# Side-chain swaps in a minibinder against a Bacillales monooxygenase

The target is a monooxygenase from Bacillales, possibly a single domain of it.

Target sequence: MSAITINAILTAKPGKEDLLLKELQAVLEPSRAEAGCVQYVLHESMEKQGVFVFYEIWKDEEALKAHVEADHYKNYREKTADLVAERQVFRLRQI

Starting minibinder: SRLRRRILEAIEEVENPELRDLLREFFRKTEGVIEDSVQMGVDPESFAEKKLAKFVRENAGEEIPDDEIEEFAEALIRIVREEIEEHQRRMRKQ

Predicted starting complex, target first:
Amino acid sequence: MSAITINAILTAKPGKEDLLLKELQAVLEPSRAEAGCVQYVLHESMEKQGVFVFYEIWKDEEALKAHVEADHYKNYREKTADLVAERQVFRLRQI
Amino acid sequence: SRLRRRILEAIEEVENPELRDLLREFFRKTEGVIEDSVQMGVDPESFAEKKLAKFVRENAGEEIPDDEIEEFAEALIRIVREEIEEHQRRMRKQ
């Protein structure tokens, strides 16, 4: 089973950039602590204010499922729901 | 979204009004996670069998028959799997 790469791109609502960043930073340590987490890194766009990107690597399908079902993931989604203007998630395979 | 509309329609078809109310609350709390499952291609079976049933049993004022919970869980699984397939088909055409 090959590792799974996820890119999650979030655009903050105007005026919510700092609040969103705070919540995105808070989910890093719980996510990195998951047994199946290979990598979990947060980036900010150098070109567009308020655009952030998670770069995630999960060791397999079970690891990704555990992450999506985790309480810290659910909590992060709830707390950011009204802070995000747009969210795109890509499941990627290295070519 | 089609995913949201389909799930809400399935909830409204539930005849047991206490179960229907609980399912609305469950969906409100988990809609983002369900949406992410579609985008990431994460199969919903474990979520629907464990999280949904647990939520309903913990929050019901009266005992809700297991077969009613299971019937909705099966509907939820079907909807999400179909949306995963549709999402993946759209990505291949793009």

All structures and binding outcomes here are computed from models of the complex, and none is measured.

## Step 1: K to R at position 29

Swapping K to R at position 29, in the binder's second helix, leaves predicted affinity essentially unchanged. K29 only grazes the target's E78, and R29 grazes both that residue and target K74. One long, positive side chain stands in for another without gaining a firm hold, so the starting design remains the baseline.

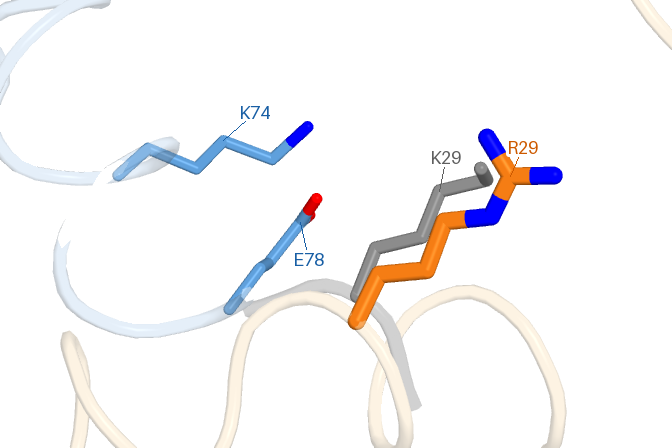
K to R at position 29 near target K74 and E78, with the old side chain gray, the new one orange and target residues blue. The close-ups each come from a single predicted structure, whose polar contacts are dashed; a bond that most other predictions lack is treated as absent in the text.

## Step 2: K to I at position 29

With K to I at the same position, predicted affinity is lower, and the swap is dropped. The faint contact with target E78 gives way to a model too uncertain to read. Since arginine is tolerated, this site may prefer a flexible, positive side chain to a branched hydrocarbon.

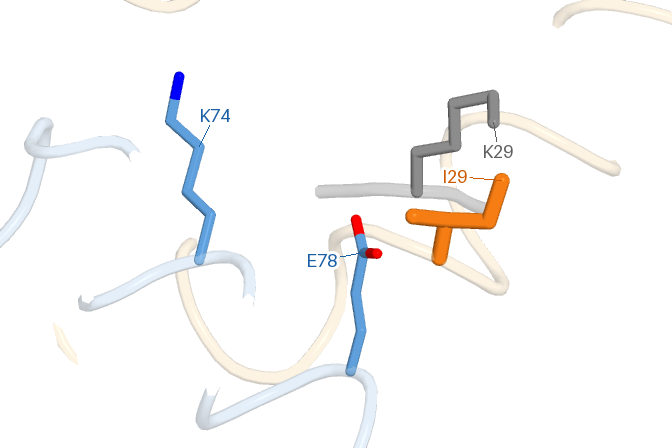
K to I at position 29, with target K74 and E78.

## Step 3: K to R at 29, K to Y at 50, H to Y at 87

Three swaps come together: K to R at position 29, K to Y at position 50 and H to Y at position 87. The calculation disfavors the set, and it is discarded. Binder K50 in the third helix and H87 in the fourth have no lasting contact with the target, and the variant cannot be placed reliably. R29 alone is neutral, which casts suspicion on the tyrosines or the combination, but the contacts offer no explanation.

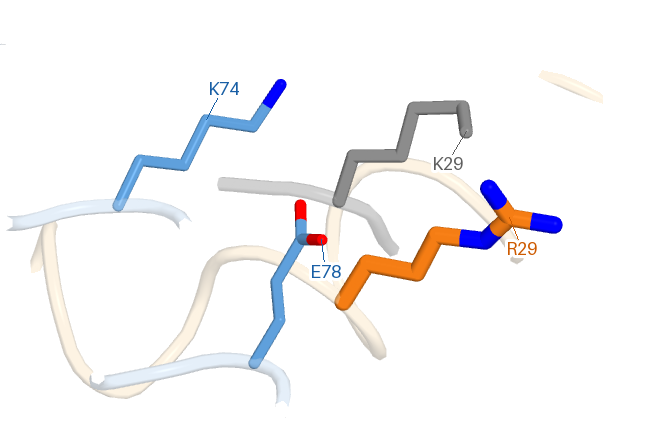
K to R at position 29, with target K74 and E78.

## Step 4: D to E at 36, D to E at 43, K to E at 51

Predicted affinity is lower for D to E at position 36, D to E at position 43 and K to E at position 51 together. In the baseline, D36 of the second helix rests against target Y73, hydrogen bonds to it and forms salt bridges with target R77 and R87. Binder D43, in a loop, brushes target K65. Binder K51 pairs with target D71 and lies along target E69, hydrogen bonding to its backbone.

The variant has no dependable binding geometry. Lengthening residue 36 could upset its polar network, and an acid at 51 could repel the target's acids, but these effects cannot be separated. None of the swaps is kept.

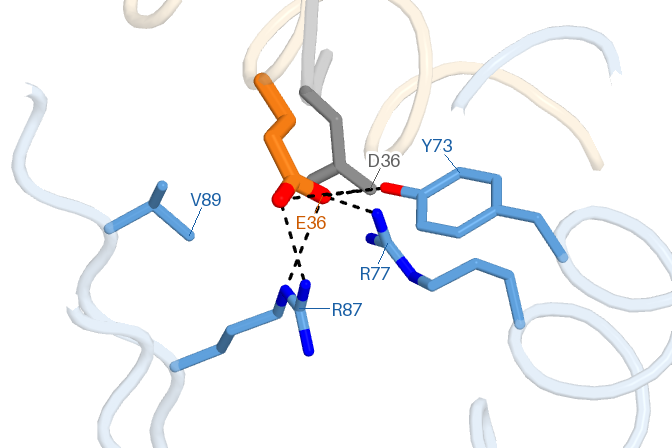
D to E at position 36, with target Y73, R77, R87 and V89.

## Step 5: E to D at 35, D to Y at 36, K to L at 51

The combination of E to D at position 35, D to Y at position 36 and K to L at position 51 is disfavored by the calculation. Binder E35 only skims target R77, whereas D36 and K51 form salt bridges that tyrosine and leucine cannot. Losing those charges is a plausible cause, though the new arrangement is too uncertain to confirm it. The baseline stands.

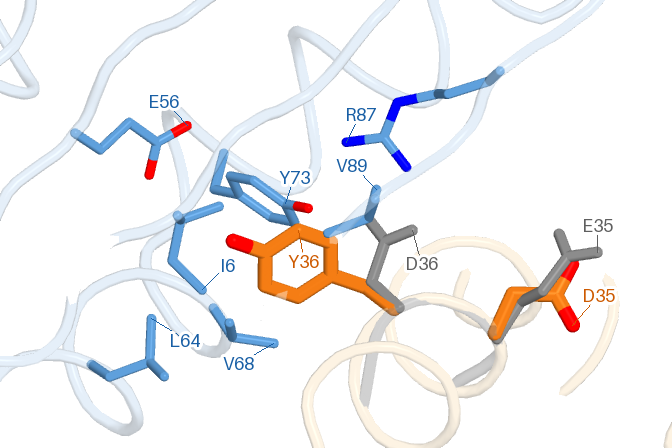
D to Y at position 36 and E to D at position 35, overlaid on the earlier design's pose, with target residues including Y73, R87 and V89.

## Step 6: S to R at position 46

S to R at position 46, in the binder's third helix, makes little difference to predicted affinity and is not retained. The serine lightly touches target K65 and E69. Arginine could be drawn to the acid and repelled by the lysine, but the model does not settle its placement.

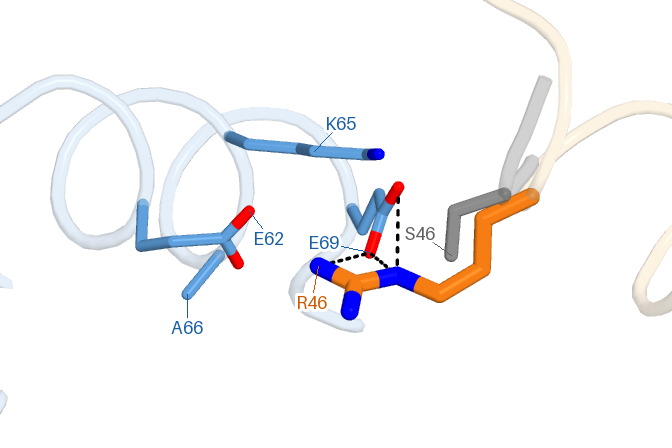
S to R at position 46, with target E62, K65, A66 and E69.

## Step 7: Q to M at position 39

Predicted affinity holds about level with Q to M at position 39, in the second helix. Q39 lies against V89 on a target strand and hydrogen bonds to its backbone. Methionine cannot donate that bond, which suggests it is dispensable, although the variant's position is uncertain. The baseline keeps Q39.

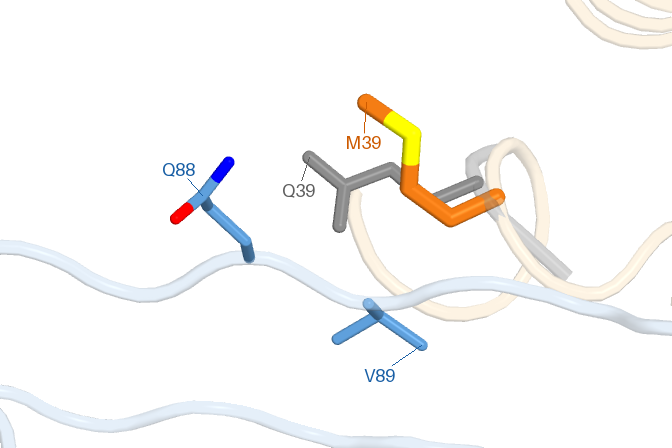
Q to M at position 39, with target Q88 and V89.

## Step 8: S to M at position 37

For S to M at position 37, also in the second helix, predicted affinity is much higher. Serine scarcely reaches target V68, while methionine settles against it. A longer, nonpolar side chain probably fills space beside the valine and shields it from water. This variant becomes the baseline.

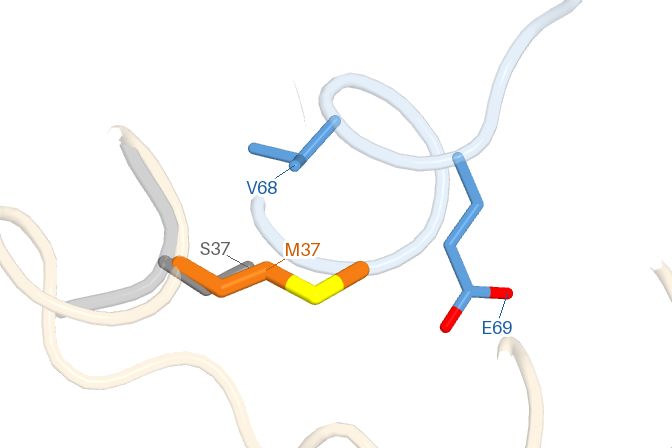
S to M at position 37, with target V68 and E69.

## Step 9: F to L at position 47

The calculation disfavors F to L at position 47, in the third helix. The phenylalanine lies against target E69, but leucine makes only glancing contact, and binder K51 also loses its packing with E69. A broad ring seems to cover the glutamate better than a smaller, branched group does. F47 stays.

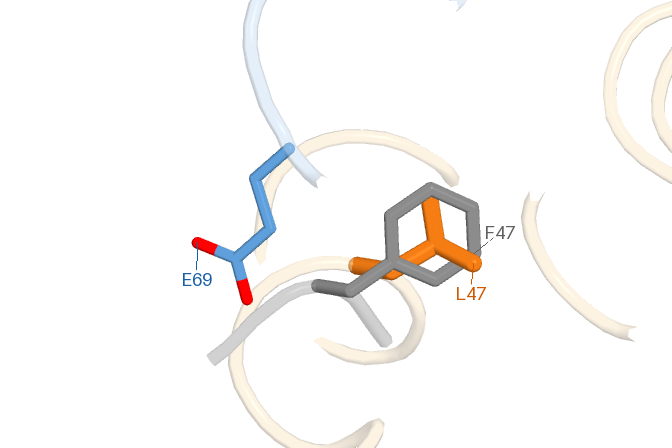
F to L at position 47, with target E69.

## Step 10: F to R at position 47

F to R at position 47 gives much lower predicted affinity. Arginine keeps contact with target E69 and adds a salt bridge to it. Target K65 also gains a salt bridge with binder E45 and a hydrogen bond with the backbone of binder D43.

However, binder K51 loses both its packing against target E69 and its salt bridge with target D71, and now sits near the like charge of target K74. The new ion pairs apparently cannot repay this rearrangement and the loss of the ring, so the swap is set aside.

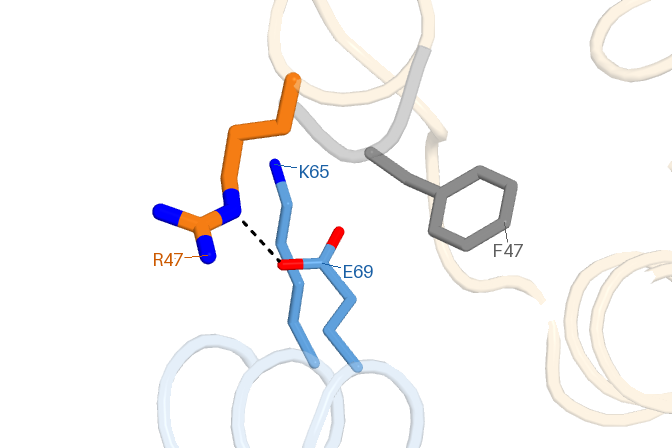
F to R at position 47, with target K65 and E69.

## Step 11: K to R at position 29

On the baseline carrying M37, K to R at position 29 leaves predicted affinity about the same. Here K29 both leans on target E78 and forms a salt bridge with it. Arginine keeps the packing without the bridge, suggesting that this ion pair adds little. The baseline is unchanged.

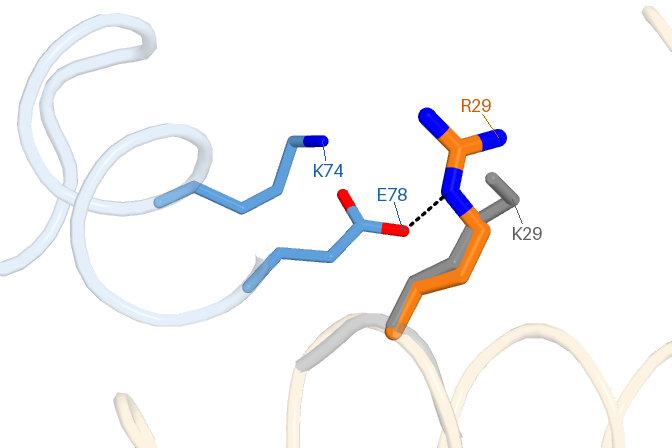
K to R at position 29, with target K74 and E78.

## Step 12: K to N at 29, T to E at 30, D to F at 36

Together, K to N at position 29, T to E at position 30 and D to F at position 36 are strongly disfavored by the calculation. In the baseline's second helix, K29 pairs with target E78, T30 rests against target K74, and D36 engages target Y73, R77 and R87. The variant yields no trustworthy arrangement and is discarded. Phenylalanine cannot reproduce the aspartate's polar bonds, but the other swaps may share responsibility.

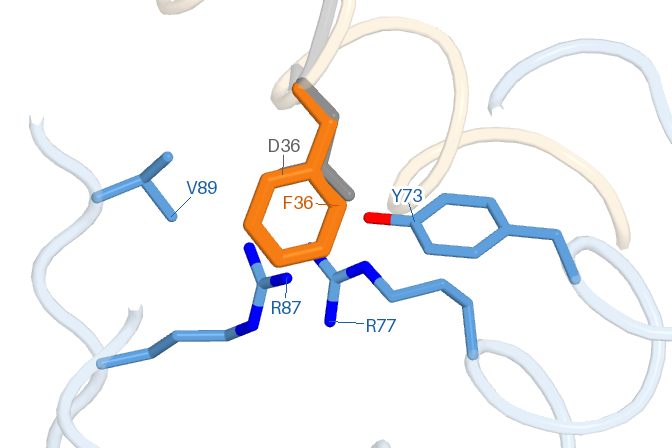
D to F at position 36, overlaid on the earlier design's pose, with target Y73, R77, R87 and V89.

## Step 13: M to T at position 37

Predicted affinity is far lower with M to T at position 37. Threonine, like the original serine, hardly reaches target V68, and the salt bridge between binder K29 and target E78 disappears too. Both short, polar residues fare much worse than methionine, supporting the inference that nonpolar reach matters here. M37 is retained.

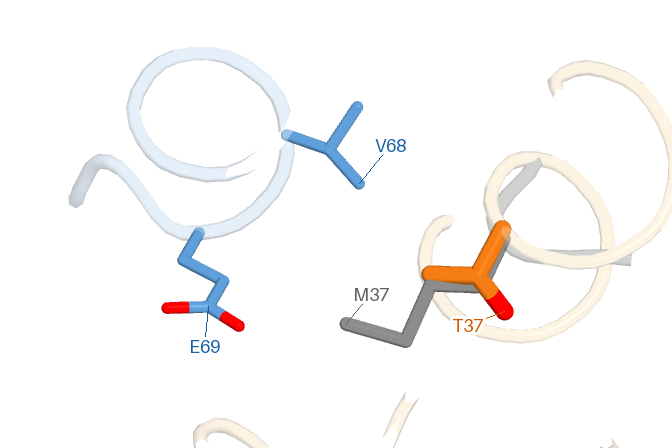
M to T at position 37, with target V68 and E69.

## Step 14: F to Y at position 47

F to Y at position 47 is favored by the calculation. Tyrosine preserves the ring's contact with target E69. Nearby, binder S46 gains a hydrogen bond to target K65, while binder K51 gives up its packing and backbone hydrogen bond with target E69. A ring with a polar tip may suit this charged surface, though the mixed contact changes do not fully explain the gain. Y47 joins the baseline.

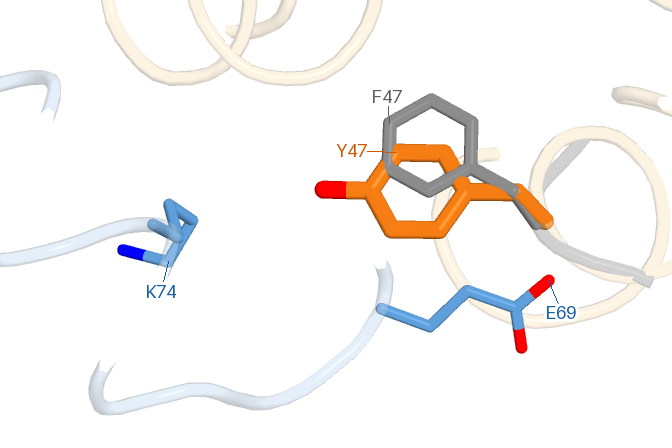
F to Y at position 47, with target E69 and K74.

## Step 15: V to E at position 33

The calculation strongly disfavors V to E at position 33. This valine in the second helix nestles among target V68, Y73 and K74, and with glutamate the binder has no reliable placement. Burying a charge against valine and an aromatic ring is likely to be costly, even with a lysine nearby. V33 stays.

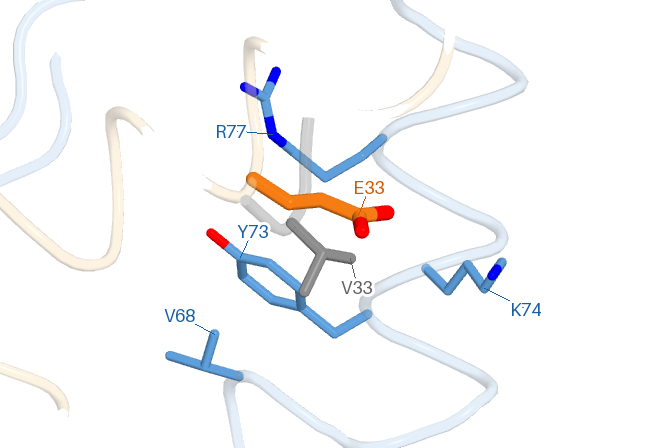
V to E at position 33, with target V68, Y73, K74 and R77.

## Step 16: E to F at 35, D to E at 36, V to A at 42

With E to F at position 35, D to E at position 36 and V to A at position 42, predicted affinity is much lower. In this baseline, E35 forms a salt bridge with target R77, D36 holds its polar network, and the loop residue V42 contacts target L64 and K65. The swaps remove a charge, lengthen an acid and shrink a nonpolar group. Any could contribute, and the uncertain model cannot tell them apart. All are dropped.

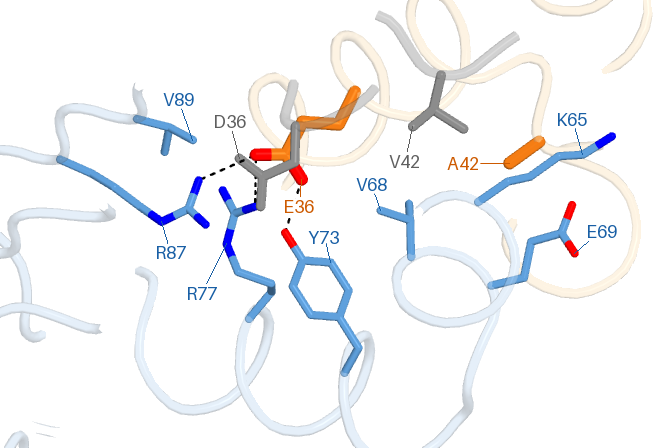
D to E at position 36 and V to A at position 42, with target residues including K65, Y73, R77 and R87.

## Step 17: K to R at position 29

Tried on the baseline carrying Y47, K to R at position 29 has no appreciable effect on predicted affinity. Arginine again lies against target E78 without the lysine's salt bridge. The two residues appear interchangeable, and the baseline is unchanged.

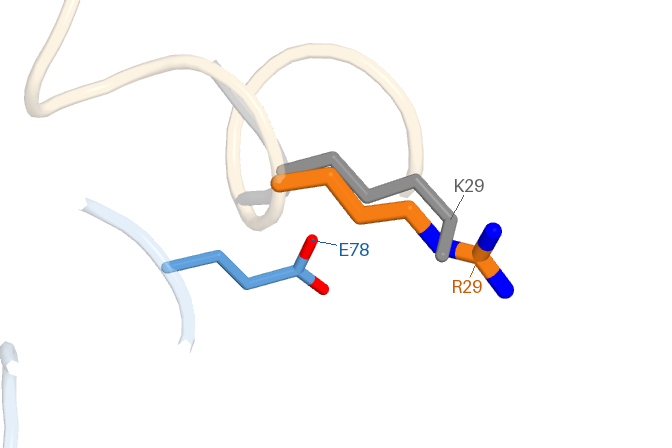
K to R at position 29, with target E78.

## Step 18: K to R at 29, V to I at 42, S to D at 46

Predicted affinity is higher when K to R at position 29 accompanies V to I at position 42 and S to D at position 46. R29 stays against target E78 without a salt bridge. I42 keeps the valine's contact with target K65 and exchanges target L64 for V68. D46 replaces the serine's hydrogen bonds to target K65 and E69 with packing and a salt bridge to K65, although it sits near the like charge of E69. Binder M40 loses contact with target I6.

Because R29 alone is neutral, the gain plausibly comes from the larger nonpolar residue, the new ion pair or both, but neither is tested separately. All three swaps enter the baseline.

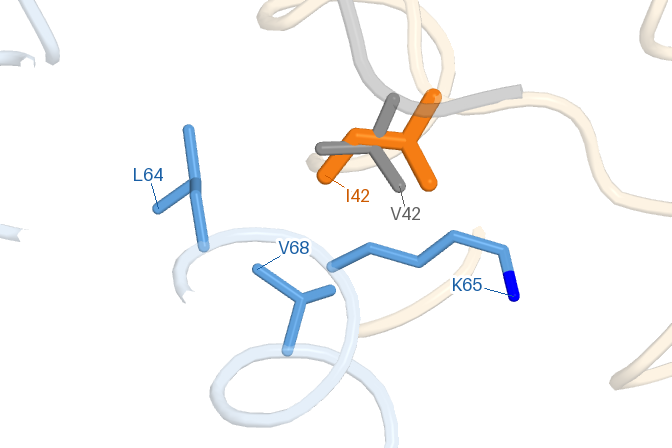
V to I at position 42, with target L64, K65 and V68.

## Step 19: R to E at position 78

R to E at position 78, in the binder's fourth helix, leaves predicted affinity about where it was. Neither side chain makes a sustained contact with the target, which probably explains why reversing the charge matters so little. The swap is not carried forward.

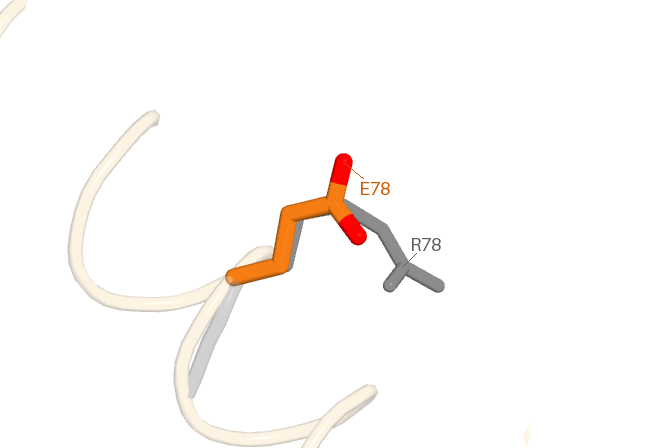
R to E at position 78, with no target residue close enough to be drawn.

## The resulting design

The best design overall is the baseline from step 18: SRLRRRILEAIEEVENPELRDLLREFFRRTEGVIEDMVQMGIDPEDYAEKKLAKFVRENAGEEIPDDEIEEFAEALIRIVREEIEEHQRRMRKQ

It differs from the start by R29, M37, I42, D46 and Y47. Its predicted affinity is much higher than that of the starting design, and its interface is modelled with confidence.

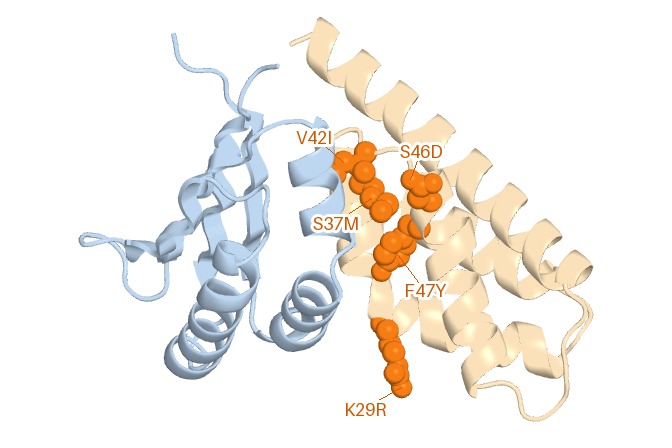
The final complex, with the target pale blue, the binder pale orange and side chains that differ from the start as orange spheres.

## What this target wants from a binder

The predictions favor nonpolar contact along the target's helical surface around V68. Binder V33 fits among target V68, Y73 and K74, and I42 meets target K65 and V68. Binder M40 covers target L64 and V89 and hydrogen bonds through its backbone to target R91. The largest gain comes from a long, nonpolar side chain at binder position 37, where methionine first contacts target V68 and, in the final model, lies against E69. Position 47 favors an aromatic ring against target E69, with tyrosine preferred.

Polar contacts surround these residues. Binder D36 links target Y73, R77 and R87, and every variant that replaces it is disfavored, although it is never changed alone. Target R77 also engages binder E35 and the backbone of G32. Binder R28 pairs with target E78, D46 with target K65, and K51 with target D71. Position 29 accepts either lysine or arginine.

The calculations argue against glutamate at binder position 33, short polar residues at 37, leucine or arginine at 47, and isoleucine at 29. They also caution against adding a salt bridge at the expense of a well-placed ring and its neighbors' contacts.